User: The target is UPF0098 protein CT_736 from Chlamydia trachomatis serovar D.

Target sequence: MQLTSQAFSYGRPIPKKYSCQGVGISPPLSFSDVPREAKSLVLIVEDPDVPPSVREDGLWIHWIVYNLSPVVSNLAEGAQIFAVQGLNTAGEIGYCPPCPPDAKHRYYFYAYALDVVLSDEEGVTKEQLLEAMDGHIIATAELMGTYEKD

Starting binder: QPDYSSMSYSEMLELLAEEAGIDASDIDEDDEEVIALLRAIAESGGDDAEEYREQLVRMLRRMRRRLQRQQQQ

The two are predicted to dock like this:
Amino acid sequence: MQLTSQAFSYGRPIPKKYSCQGVGISPPLSFSDVPREAKSLVLIVEDPDVPPSVREDGLWIHWIVYNLSPVVSNLAEGAQIFAVQGLNTAGEIGYCPPCPPDAKHRYYFYAYALDVVLSDEEGVTKEQLLEAMDGHIIATAELMGTYEKD
Amino acid sequence: QPDYSSMSYSEMLELLAEEAGIDASDIDEDDEEVIALLRAIAESGGDDAEEYREQLVRMLRRMRRRLQRQQQQ
């Protein structure tokens, strides 16, 4: 399974358009080589480079999507997500754009293929989602982009 | 048990939106999630097509609930 973006390659800068210094919409994403057995997909976007002065755990959850159909191969930039969305670290449902306060940060886009469909309840946290996924992950993929404020 | 393979995407979407209780005009039929499921329904047979149909109806019901919440705000 692979996760890619037309907007940036692994390890390259995320365009300003998708950040707090631009429009702040979600980047385009593509899923490929998804297992036939997959019943749903999960996307988690996170920044592990948050200063301890901002967050004690050093982690910011930017986007949670789950119950995405495994037949979906693309999400366009700024797509309205019909799949279920979870709670980001700002306490909101949906995409929270990169806005690193101090330095260049890494933004990891994690995709998971599950052998189950999860609850359609919106607004779950990353911790709740990981608990629900435990024992059901049949494939994973990773994309990483960087961002630094002007 | 409709023959989905003989329907246009617009016809399928109208049928399934009615089942989900949402107006088909509120749905962007060019949406990547919608198109992927409509294609999967049209290209599959029997039980597989029914599974994808159920996925699309579930997705449309989520969209209906979100639209209702937006109208109440």

Every structure and every effect on binding here is computed by a predictive model, not measured.

What does the first step, E32→S, M59→F and R62→V in the binder, do?

Advisor: Binder E32 rests against target N74, and M59 against target F82. Binder R62 hydrogen-bonds to the target's F82 backbone, touches A83 and V84, and forms a salt bridge with D120. Computed binding goes down, so the starting design remains the baseline. The mutant cannot be placed reliably on the target. Losing arginine's polar bonds or crowding F82 with another ring could be responsible, but neither is tested alone.

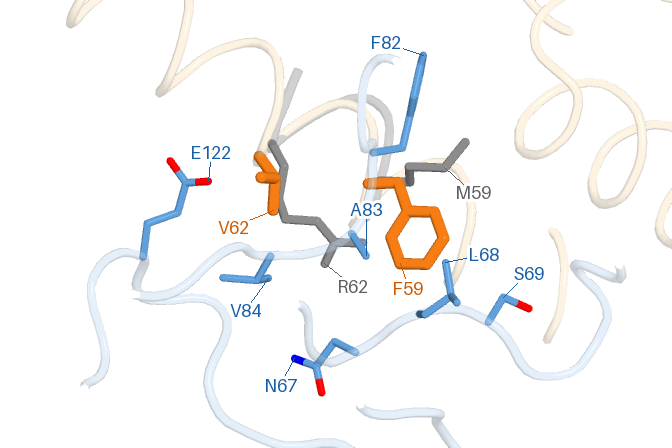
Binder R62→V and M59→F, with old side chains gray, new ones orange, and target residues, including F82, A83 and V84, blue. Only one of the repeated predictions is pictured each time, with dashes for its possible hydrogen bonds; a bond that most other predictions lack is treated as absent in the text.

User: What about E33→Q with R66→M?

Advisor: Binder E33 touches target L68, V72, L75 and F82, and hydrogen-bonds to the F82 and A83 backbone. Binder R66 bonds to the target's I81 and A83 backbone, touches F82 and pairs with E122. The mutations are predicted to stabilize the complex, and both enter the baseline. Q33 keeps V72, L75 and F82 and bonds to the Q80 and F82 backbone, while M66 lies against Q80 and F82. Some contacts elsewhere lapse, including binder R58's salt bridge to target D120. This largely hydrophobic patch may prefer neutral side chains, which cost less to remove from water, though the credit cannot be divided.

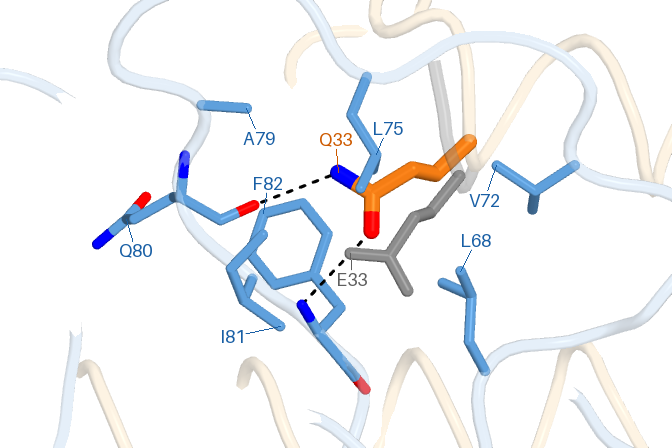
Binder E33→Q amid target residues including V72, L75, Q80 and F82.

User: How do A40→L and Y52→I fare?

Advisor: Both original residues sit against target V71. Computed binding drops sharply, and the pair is discarded. No dependable bound arrangement emerges. Leucine may be too large for alanine's space, although the isoleucine could also contribute.

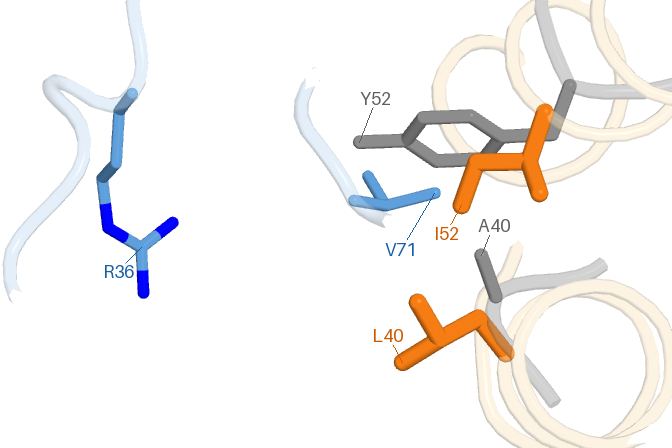
Binder A40→L and Y52→I with target R36 and V71.

User: And M63→I by itself?

Advisor: Binder M63 contacts target F82. Computed binding goes up, so I63 joins Q33 and M66 in the baseline. Isoleucine still meets F82, binder V34 now contacts that ring too, and binder R58 regains its salt bridge to target D120. A stiffer, branched side chain plausibly helps settle the packing around F82.

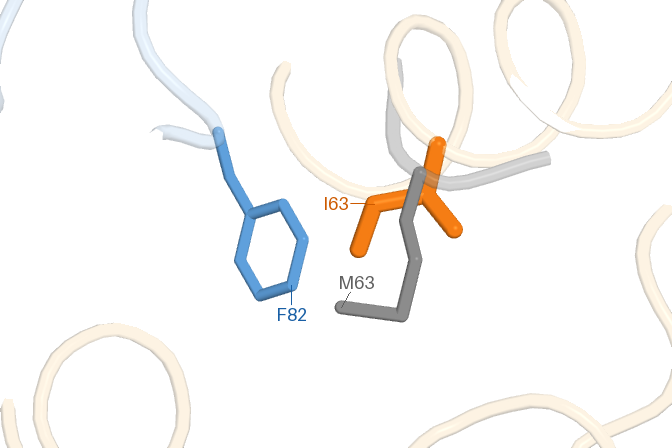
Binder M63→I beside target F82.

User: What happens with S25→G, G45→S and D47→E?

Advisor: Binder S25 and G45 lie in loops and D47 in helix 3, none in sustained contact with the target. Computed binding is essentially unchanged, and the baseline stands. The replacements also stay out of the interface, which probably explains it.

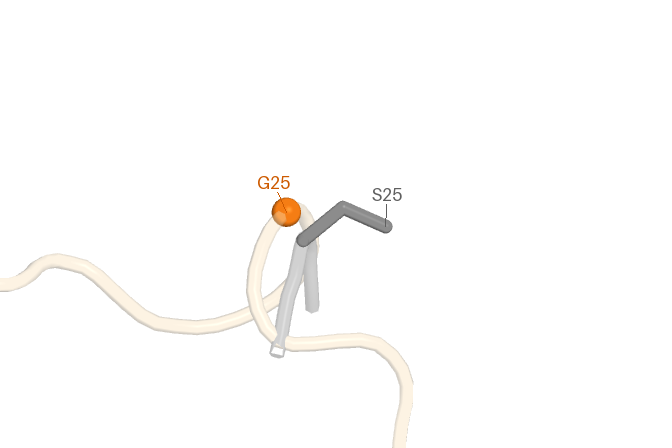
Binder S25→G, with no target residue near enough to show.

User: What does D30→Q do?

Advisor: D30 is a binder loop residue with no regular partner on the target. The predicted stability of the complex stays about level, so D30 remains. Glutamine finds no partner either. Binder R58 loses its bridge to target D120 and binder M66 its contact with target F82, suggesting that some individual contacts can lapse at little cost.

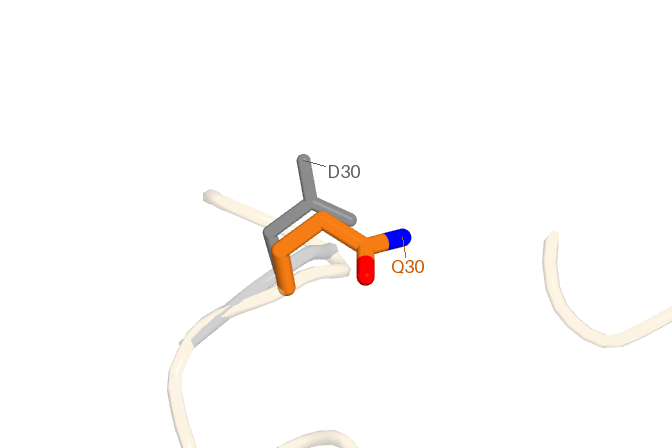
Binder D30→Q, with no target residue in drawing range.

User: And S25→G alone?

Advisor: This binder loop serine has no lasting target contact. Computed binding holds steady, and the mutation is not kept. Glycine makes no contact either, and its extra flexibility seems to matter little here.

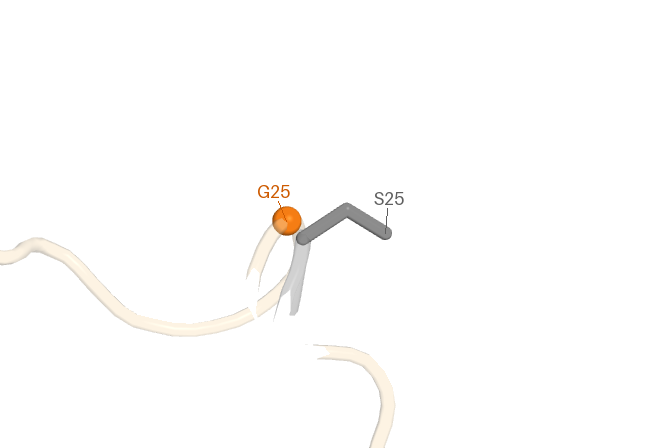
Binder S25→G, without any target residue close by.

User: What comes of D28→N with Y52→N?

Advisor: Binder D28 is in a loop outside the interface, while Y52 in helix 3 leans on target V71. There is no appreciable change in computed binding, so the baseline stays. N28 remains uninvolved and N52 only grazes V71, which binder A36 also stops packing against. Binder Q55 switches its hydrogen bond from target S69 to the K39 backbone, and binder R65 gains a salt bridge to target E122. These shifts may offset each other. The tyrosine looks replaceable, which casts more suspicion on A40→L in the earlier pair.

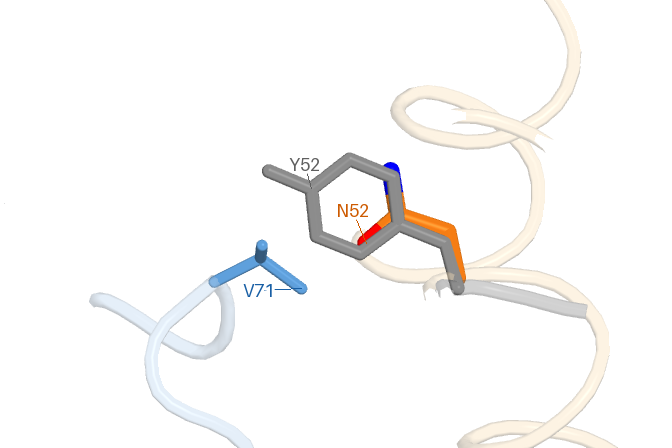
Binder Y52→N next to target V71.

User: How about E32→Y?

Advisor: Binder E32, in helix 2, only brushes target N74, L75 and A76. Tyrosine is predicted to destabilize the complex and is rejected. It lies against L75 and A76 and hydrogen-bonds to the A76 backbone, but binder Q33 loses target L75 and binder V34 loses target F82. The bulky ring apparently gains its contacts at the expense of more useful ones next door.

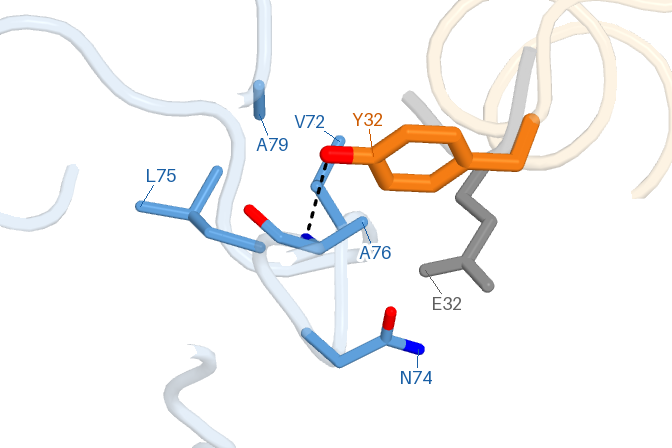
Binder E32→Y with target residues including N74, L75 and A76.

User: What follows from S5→A, L15→D and S25→G?

Advisor: The binder's two serines are in loops and L15 is in helix 1, all without steady target contacts. Computed binding scarcely moves, and none is carried forward. The new residues do not engage the target either, probably why even the added charge is tolerated.

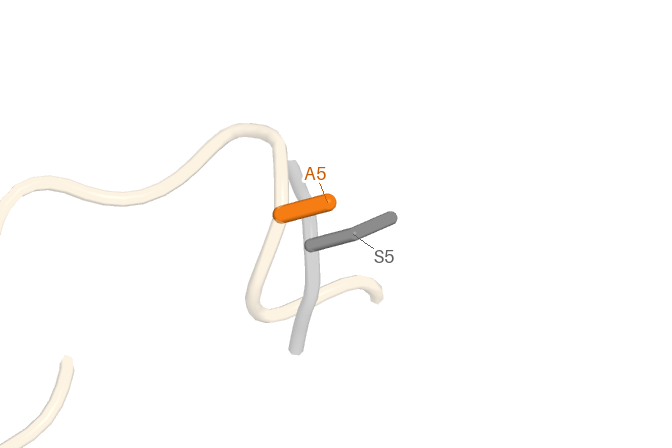
Binder S5→A, with the target too distant to draw.

User: What about L15→E, D28→N and M66→R?

Advisor: Of these binder residues, only M66 engages the target, at Q80 and F82. This step lowers computed binding, leaving the baseline as it is. R66 touches both residues and adds a hydrogen bond to Q80, but binder V34 loses F82. E15 and N28 stay outside the interface. Since L15→D and D28→N appear in neutral steps, the returning arginine is the likeliest cause, though it is not isolated.

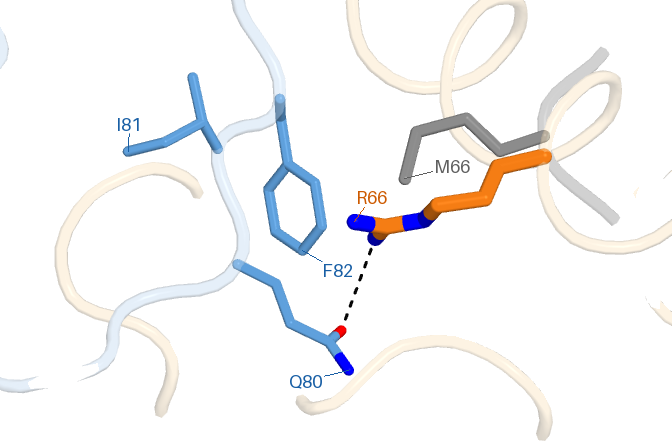
Binder M66→R with target Q80, I81 and F82.

User: How does the design respond to V34→M and R58→M?

Advisor: Binder V34 touches target F82, and binder R58 pairs with target D120. The model predicts strong destabilization, so neither mutation is adopted. M34 has no consistent target contact, and M58 merely skims D120. A hydrophobic contact and a charge pair thus vanish together. Their shares are unknown, but the bridge lapses harmlessly in other steps, so its loss alone seems an insufficient explanation.

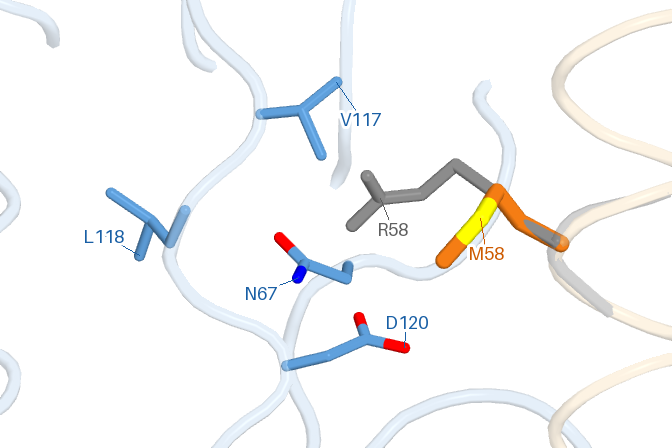
Binder R58→M with target N67, V117, L118 and D120.

User: And A40→V, I63→M and Q70→T?

Advisor: Binder A40 sits against target V71, I63 against target F82, and Q70 lightly touches target Q80. Computed binding falls steeply, and the baseline is retained. V40 and M63 keep those partners, while T70 has none. Binder Q33 loses its hydrogen bond to the target's F82 backbone, V34 loses F82, and binder A36 loses target V72. Undoing the favorable M63→I probably contributes. Valine may also push helix 2 out of position, consistent with the step containing A40→L, although neither enlargement is tested alone.

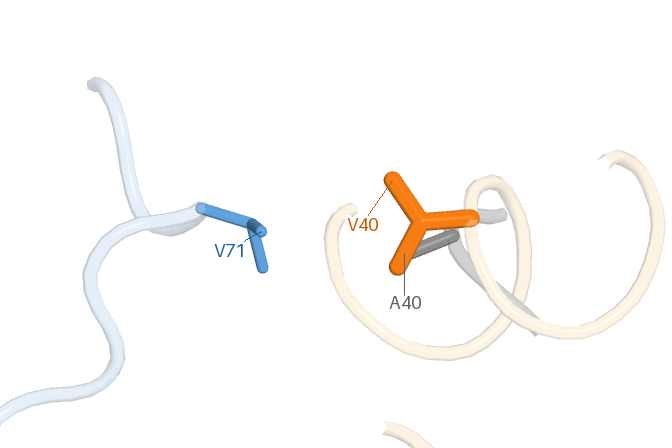
Binder A40→V beside target V71.

User: What does E32→D do?

Advisor: Binder E32 has only glancing contact with target N74, L75 and A76. Computed binding is about the same, so glutamate stays. Aspartate still grazes N74 and A76, while binder R58 trades its bridge to target D120 for contact with target V117. Unlike tyrosine, this short side chain presumably leaves the neighboring packing undisturbed.

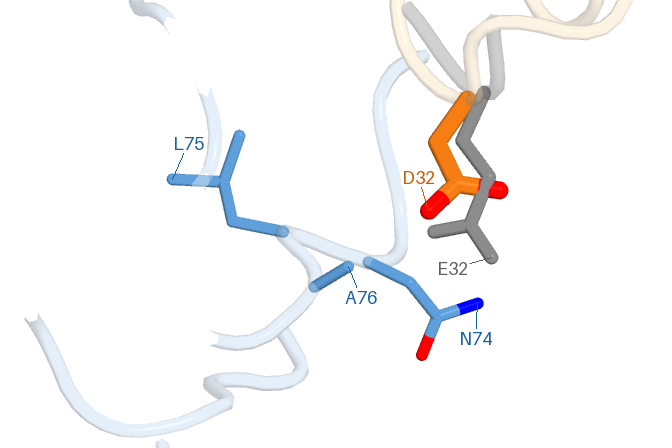
Binder E32→D with target N74, L75 and A76.

User: What about M12→I, E18→K and Q68→E?

Advisor: Binder M12 and E18 are in helix 1 and Q68 is in helix 3, and none holds a target contact. Together the mutations raise computed binding, and all three enter the baseline. The new residues have no steady target partners either, so the contacts do not explain the gain.

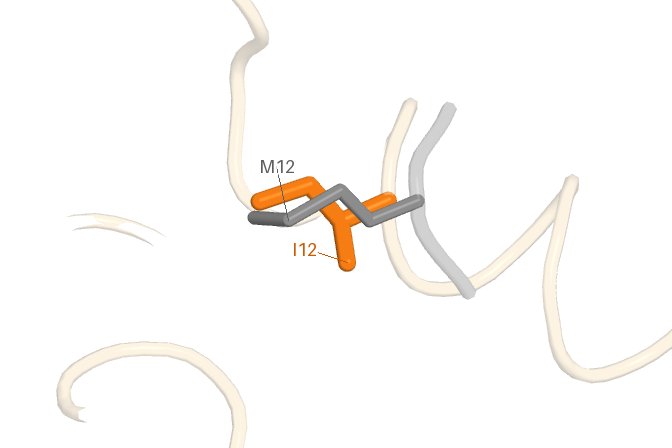
Binder M12→I, with no target residue close enough to appear.

User: Which design comes out best overall?

Advisor: The one carrying M12→I, E18→K, E33→Q, M63→I, R66→M and Q68→E. Its computed binding is far above the starting design's, and its interface is modelled with confidence.

Final binder: QPDYSSMSYSEILELLAKEAGIDASDIDEDDEQVIALLRAIAESGGDDAEEYREQLVRMLRRIRRMLERQQQQ

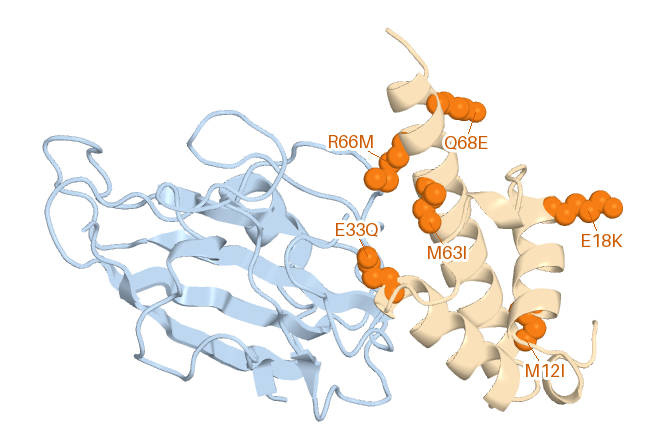
The whole final complex, with the target pale blue, the binder pale orange, and side chains that differ from the start as orange spheres.

User: What does this target want from a binder?

Advisor: The predictions favor close, largely nonpolar packing by binder helices 2 and 3 around target F82 and V71. At F82, that means hydrophobic V34, M59, I63 and M66 on the binder, with a neutral Q33 hydrogen-bonding to the target backbone. At V71, it means binder A36, L37 and probably a small residue at 40, while Y52 appears less essential.

Polar contacts complete the interface. Binder R62 bonds to the target's F82 backbone and joins R58 in pairing with target D120. Binder E51, Q55 and R69 meet target K39, S69 and E122 respectively, though those three binder positions are never mutated.

The predictions argue against a bulky ring at binder position 32. From combined mutations, they also caution against enlarging A40, restoring arginine at 66, or replacing V34 with R58 or M59 with R62 as pairs. Above all, they favor preserving the packing around target F82 over adding contacts that disturb it.